# Redesigning an antibody against a Cytophagales RNA-binding protein

The target, an RNA-binding protein from Cytophagales: MKKPSKSENSRRADIVSLKDSIQSLLKAYRLQGKLNEVTVVGSWEKVMGKAVALKTQEVYVSNGKLFVRLSSAPLKHELVMAKTRVMQLINDEVGEAVIKEVVFL

The starting antibody Fv: VH: EVQLVQSGAEVKKPGSSVKVSCKASGGTFRKYTYSWVRQAPGQGLEWMGGIVTRSGTTNYAQKFQGRVTITADESTSTAYMELSSLRSEDTAVYYCARGHRAHELALSWGQGTLVTVSS VL: NFMLTQPHSVSESPGKTVTISCTRSSGRIEWTFVYWYQQRPGSAPTTVIYRNDKRPSGVPDRFSGSIDSSSNSASLTISGLKTEDEADYYCQSSDLSTDILVFGGGTKLTVL

Modelled complex:
Amino acid sequence: MKKPSKSENSRRADIVSLKDSIQSLLKAYRLQGKLNEVTVVGSWEKVMGKAVALKTQEVYVSNGKLFVRLSSAPLKHELVMAKTRVMQLINDEVGEAVIKEVVFL
Amino acid sequence: EVQLVQSGAEVKKPGSSVKVSCKASGGTFRKYTYSWVRQAPGQGLEWMGGIVTRSGTTNYAQKFQGRVTITADESTSTAYMELSSLRSEDTAVYYCARGHRAHELALSWGQGTLVTVSS
Amino acid sequence: NFMLTQPHSVSESPGKTVTISCTRSSGRIEWTFVYWYQQRPGSAPTTVIYRNDKRPSGVPDRFSGSIDSSSNSASLTISGLKTEDEADYYCQSSDLSTDILVFGGGTKLTVL
């Protein structure tokens, strides 16, 4: 079995290294997007406070939308009036405009 | 520790404008909100308005709407408040305050700037 | 809009405990946050309580904050009063939907 020349090994190593770097960058972008969504969900109590969190049955992100299910109709009424502010508060906490809309279920 | 350093005292005539600066040290300027609060002699604290530096969004108390302009310059880490059409009742100490969110007024306060409006 | 009502003044002896109330006129106090500021004569305000019940670094644990949803009010409690606690105290809250911030009228604490 013939050993590759030093020039061929060096060129192959450079090509593999570039591919690995590109794939690592793409994975980092995908992981950052997922991390941002997890951070949004994890930030709900920090942003809105304990009293709101105790009335929150469910919170999740789908397609840039933050979905929130509340157990209190009066609270839901107030937060529906404040959708834009809630979106701004969450995005400010994350540091990026992850959420484009807030939907109260 | 965050330091908010405001511009010096000013004496103004009625009908003129004043622009007070608030230079922030420490932390990332874009991650904060800056509010302006005034206190007339012997009186309580009165919120004037604020700015979310990340988005540039401003909000003003109705009493000052149309007379106050709040801006921020990220390159110098400085927030500004300009009050126009000054009256004698605008004589007060003006404070800047820094918080993390639009509805959080302050974890840090500037030293205050005395603005005296007299003829 | 809403108002925050505080007592005009309170007084108490060194070593005792004082509670300063802050009652919200409309909207629910628990759906947003309450902040407490101390202002000694001739000085800028400093924050002693943020987000209802949290203390900034350097604020002694004898300062505490609480919320009472049934009376729609917040309280600042200062135990083990010291003469250095003599100051004006302001509560502050907001309307979540408008981002309007409102101060209470302030309470002068005298330590006799």

The site is mostly helical. It mixes hydrophobic residues such as V47, M48, V52, L75, M81 and L89 with charged ones such as K46, E78, R85, D92 and E93. Antibody residues are always marked heavy or light, and unmarked residues belong to the target. Numbering is sequential along each chain.

Every structure and effect on binding here is a computational prediction, and none is measured.

## 1. What does heavy R54V + light W31Y + light S97A do?

Heavy R54 forms a salt bridge with D92 and hydrogen-bonds to the G95 backbone. Light W31 lies against A51, V52, K55 and L75, and light S97 against M81 and A82. Predicted binding is essentially unchanged, so the starting design stays.

Heavy V54 only grazes G95, and light A97 keeps just A82. Light Y31 retains the hydrophobic contacts, reaches E78 and hydrogen-bonds to K55. Gains and losses may cancel.

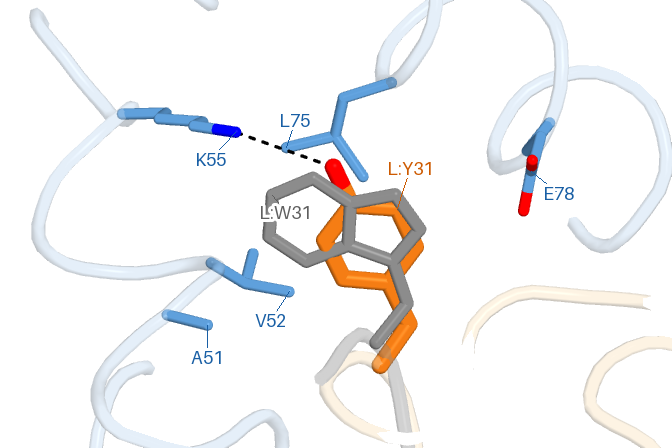
Light W31Y, with the old side chain gray, the new one orange, and target residues A51, V52, K55, L75 and E78 blue. Here and below, any dashes link polar atoms that lie close in one sampled model; the text follows the consensus of the predictions, so the two can differ.

## 2. How does heavy R54T + light F33G + light D99E fare?

Heavy R54 holds D92 and G95, light F33 covers M48 and G49, and light D99 pairs with R85. The design ranks far worse and is dropped. It cannot be placed reliably on the target. Losing the light F33 ring is a plausible cost, but no mutation is isolated.

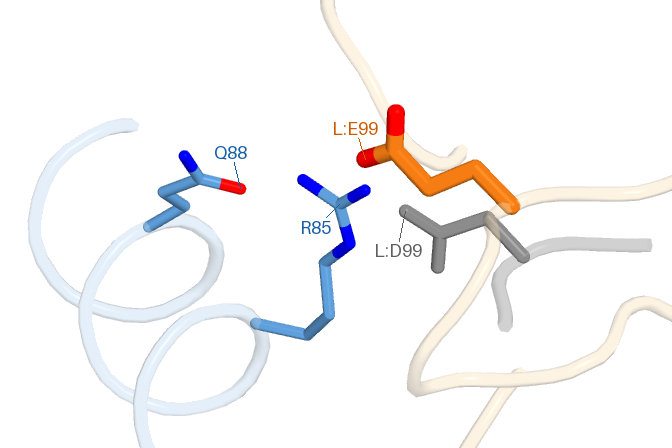
Light D99E beside R85 and Q88.

## 3. What follows from light S97D?

The serine rests on M81 and A82. Replacing it is predicted to weaken binding greatly, so it stays. The model finds no dependable pose to explain this, though a carboxylate may be costly to bury against these nonpolar residues.

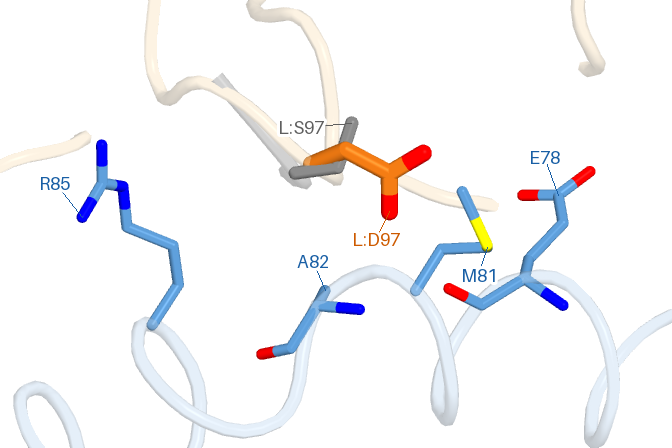
Light S97D laid onto the earlier design's pose, near E78, M81, A82 and R85.

## 4. What happens with light D99G?

The aspartate lies against R85 in a salt bridge. Predicted binding is improved, making this the best design so far. Glycine scarcely reaches R85, but heavy R101 now leans on K46 and light L96 on E78. A more flexible loop may let the antibody settle in a way that outweighs the lost charge pair.

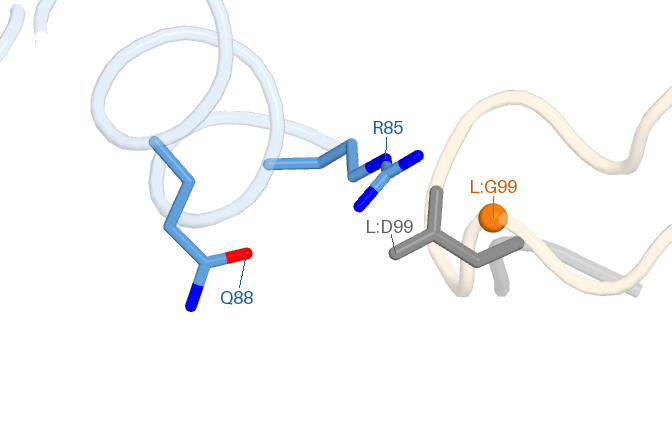
Light D99G beside R85 and Q88.

## 5. How does heavy R101Y + light W31F + light S97G compare?

Heavy R101 pairs with E93 and touches the similarly charged K46. Light W31 covers A51, V52 and L75, while light S97 meets A82. The combination is expected to hurt and is set aside.

Heavy Y101 keeps K46 but loses the salt bridge. Light F31 trades A51 for K55 and E78, and light G97 makes little contact. The lost bridge may matter, although the effects cannot be separated.

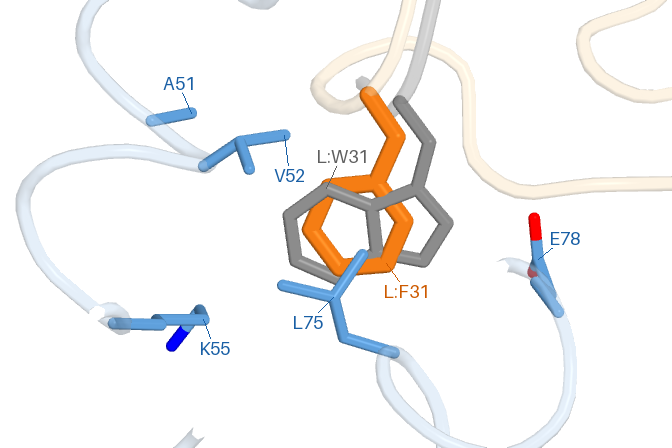
Light W31F among A51, V52, K55, L75 and E78.

## 6. What does light W31H do?

The tryptophan spans A51, V52 and L75. Histidine ranks worse and is not kept. It touches L75 and hydrogen-bonds to E78 but leaves A51 and V52, suggesting that a small polar ring cannot replace broad hydrophobic cover.

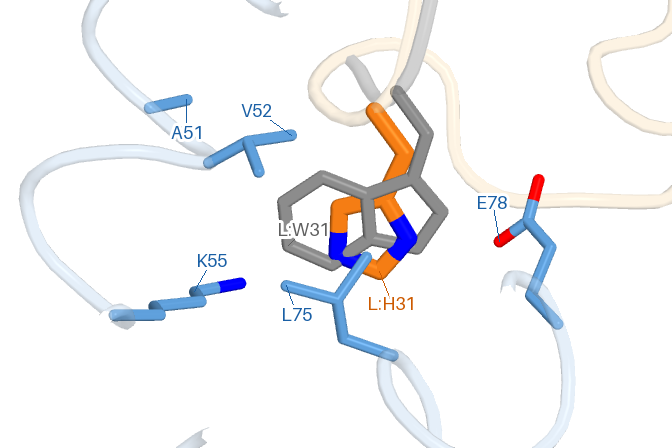
Light W31H among A51, V52, K55, L75 and E78.

## 7. What comes of heavy A102S?

The alanine only brushes R85 and L89. The mutation is predicted to strengthen binding and joins light D99G in the best design so far. Serine makes only faint contact with L89 and E93, and heavy R101 no longer leans on K46. These contacts do not explain the gain.

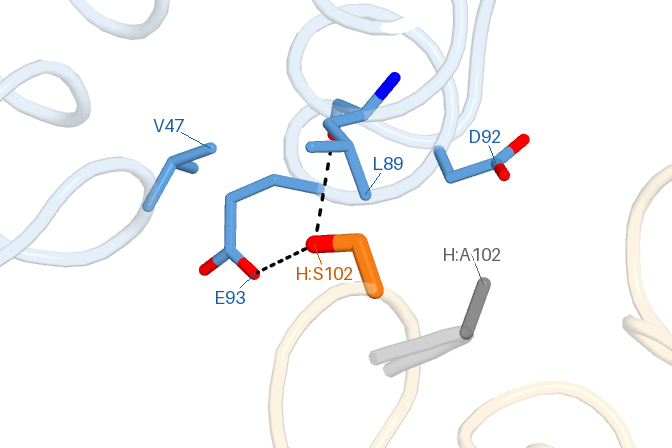
Heavy A102S near V47, L89, D92 and E93, with the old binder laid onto the new pose.

## 8. How does heavy V52T + heavy R54V + light F33Y fare?

Heavy V52 touches D92, heavy R54 bonds to the D92 and G95 backbones, and light F33 covers M48 and G49. Predicted binding is reduced, and the set is discarded.

Both new heavy residues touch D92, but the backbone hydrogen bonds disappear, and light Y33 loses M48. Either loss could contribute.

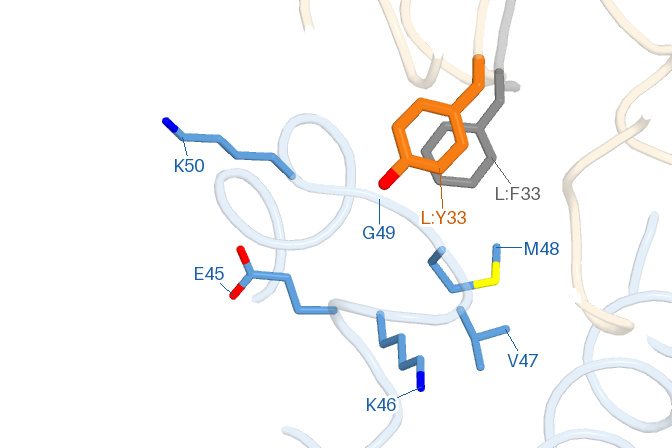
Light F33Y beside the target stretch from E45 to K50.

## 9. What happens with light R51L?

The arginine hydrogen-bonds to the K46 backbone. The swap is predicted to impair binding, so arginine remains. Leucine makes no lasting target contact, probably because its shorter side chain cannot donate that bond.

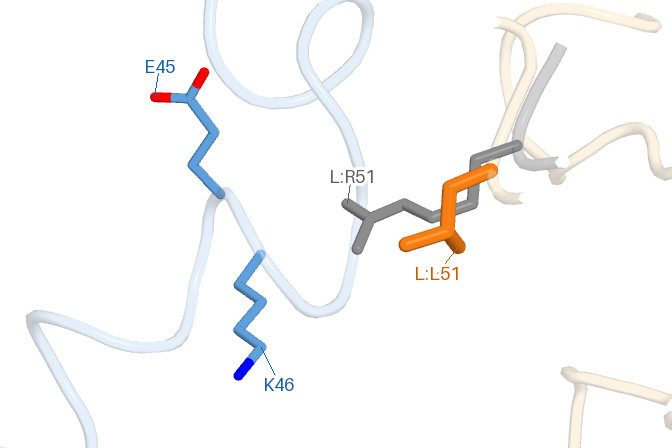
Light R51L near E45 and K46.

## 10. What is the effect of heavy E104Y?

The glutamate has no consistent contact with the target. The design ranks worse and is dropped. Tyrosine finds no partner either. Heavy R101 and heavy S102 gain contacts at E93 and D92, respectively, while light F33 loses M48, so the cost may be indirect.

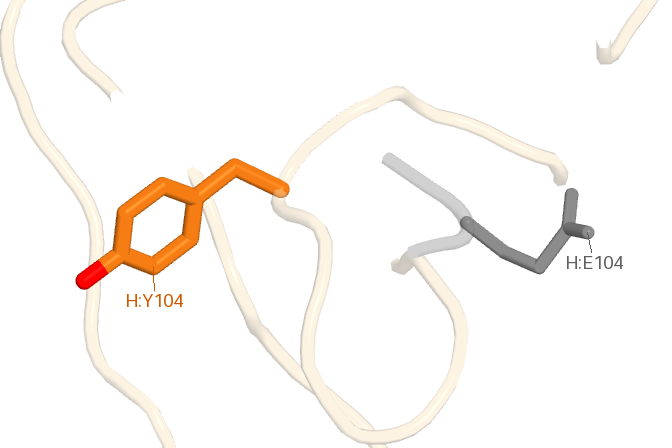
Heavy E104Y, with the old binder laid onto the new pose and no target residue close enough to draw.

## 11. What does light S97G do alone?

The serine sits against A82. Predicted binding is about the same, and the best design so far stands. Glycine only skims A82 and R85, and light W31 loses V52. The serine side chain seems to contribute little.

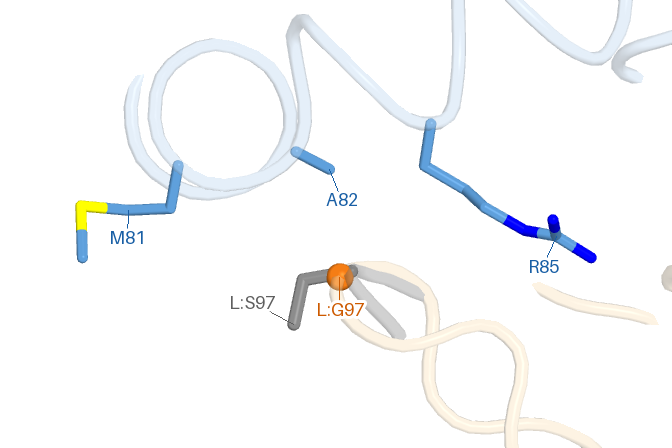
Light S97G near M81, A82 and R85.

## 12. How does light F33N compare?

The phenylalanine lies across M48 and G49. Asparagine is expected to hurt and is not adopted. It hardly reaches V47, M48 or G49. Heavy R101 gains V47 and light R28 gains E78, but these apparently do not make up for a flat nonpolar ring.

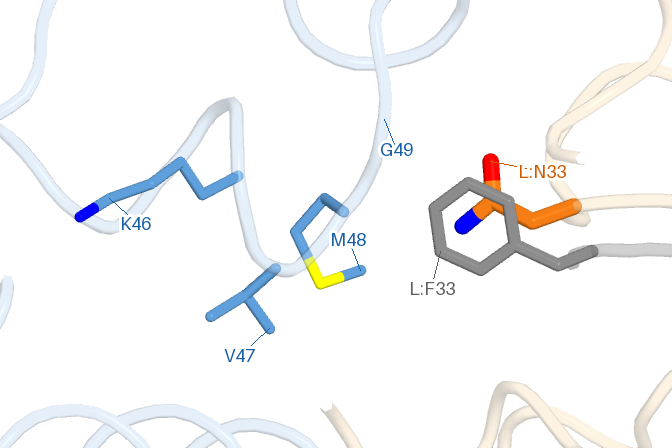
Light F33N near K46, V47, M48 and G49.

## 13. What comes of heavy H103W + light R28Y + light W31M?

Heavy H103 touches K46 and hydrogen-bonds to E93. Light R28 grazes E78, and light W31 covers A51, V52, K55 and L75. Predicted binding is sharply reduced, and none of the mutations is kept.

Heavy W103 loses steady contact, light Y28 rests on E78, and light M31 shifts to L75, E78 and L79. Light F33 also loses M48. Disturbing several contacts together may account for the large drop.

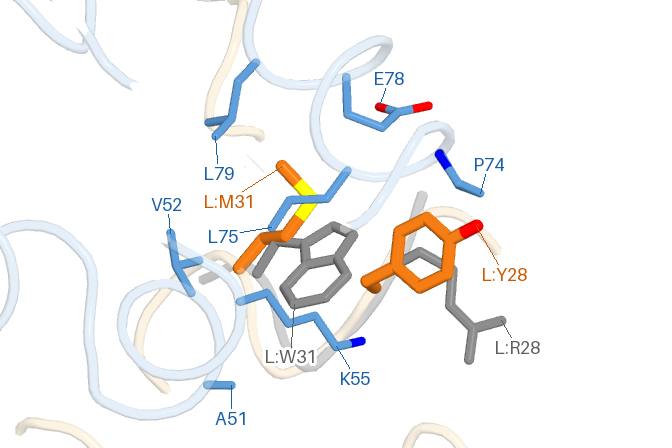
Light W31M + light R28Y near A51, V52, K55, L75, E78 and L79.

## 14. What does heavy V52T + heavy T57R + light S97R do?

Heavy V52 touches D92, heavy T57 has no stable partner, and light S97 meets A82. The combination is expected to help and becomes the best design so far.

Heavy T52 stays on D92, while heavy R57 lies along Q88 and forms a salt bridge with D92. Light R97 covers both M81 and A82. Elsewhere, heavy R54 gains a bond to the V94 backbone. The arginines' reach may be responsible, but no single mutation can be credited.

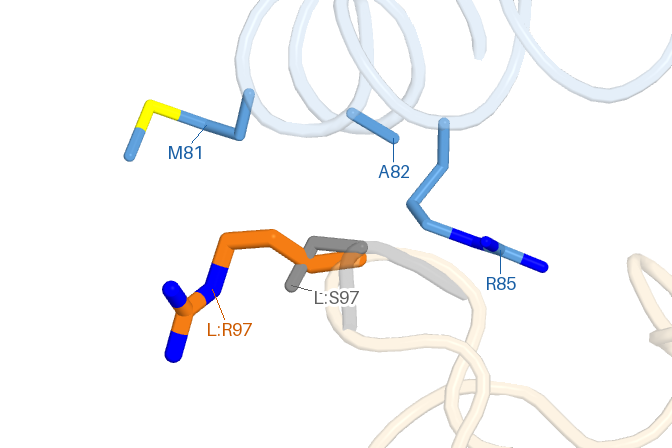
Light S97R near M81, A82 and R85.

## 15. How does light F33Y fare alone?

The phenylalanine still covers M48 and G49. Tyrosine is predicted to weaken binding and is not kept. It retains only G49, and heavy R54 loses its bond to V94. The added hydroxyl may push the ring off M48, a contact also lost in design 8.

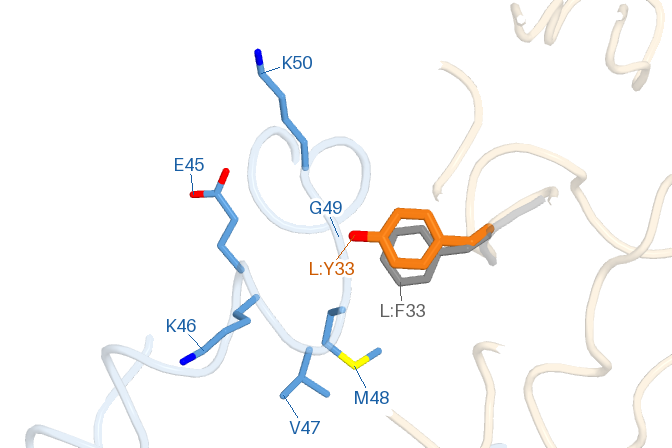
Light F33Y beside the target stretch from E45 to K50.

## Which design ranks best overall?

Design 14 does, with predicted binding far better than the start and a confidently modelled interface. It carries heavy V52T + heavy T57R + heavy A102S + light S97R + light D99G.

Its sequence: VH: EVQLVQSGAEVKKPGSSVKVSCKASGGTFRKYTYSWVRQAPGQGLEWMGGITTRSGRTNYAQKFQGRVTITADESTSTAYMELSSLRSEDTAVYYCARGHRSHELALSWGQGTLVTVSS VL: NFMLTQPHSVSESPGKTVTISCTRSSGRIEWTFVYWYQQRPGSAPTTVIYRNDKRPSGVPDRFSGSIDSSSNSASLTISGLKTEDEADYYCQSSDLRTGILVFGGGTKLTVL

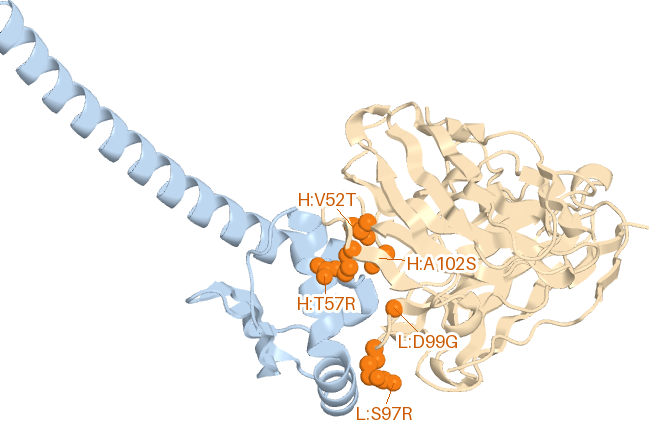
The final complex, with the target pale blue, the antibody pale orange, and side chains that differ from the start as orange spheres.

## What does this target want from a binder?

The predictions favor aromatic cover on the hydrophobic patches. Light F33 suits M48 and G49 better than tyrosine or asparagine does. Light W31 suits A51, K55 and L75, although tyrosine is tolerated there in one combination.

At the acidic residues and exposed backbone, they favor arginines and other hydrogen-bond donors. Heavy R57 pairs with D92 and heavy R101 with E93. Heavy R54 bonds to the backbone at E93 and V94, heavy H103 at V47, and light R51 at K46. Of these, only light R51 is tested alone.

Near R85, small residues are favored: glycine at light 99 and serine at heavy 102, which hydrogen-bonds to R85 in the final model. Light 97, over M81 and A82, accepts residues from glycine to arginine in size.

The predictions argue against aspartate at light 97, histidine at light 31, leucine at light 51 and tyrosine at heavy 104, even though that last position makes no steady contact with the target.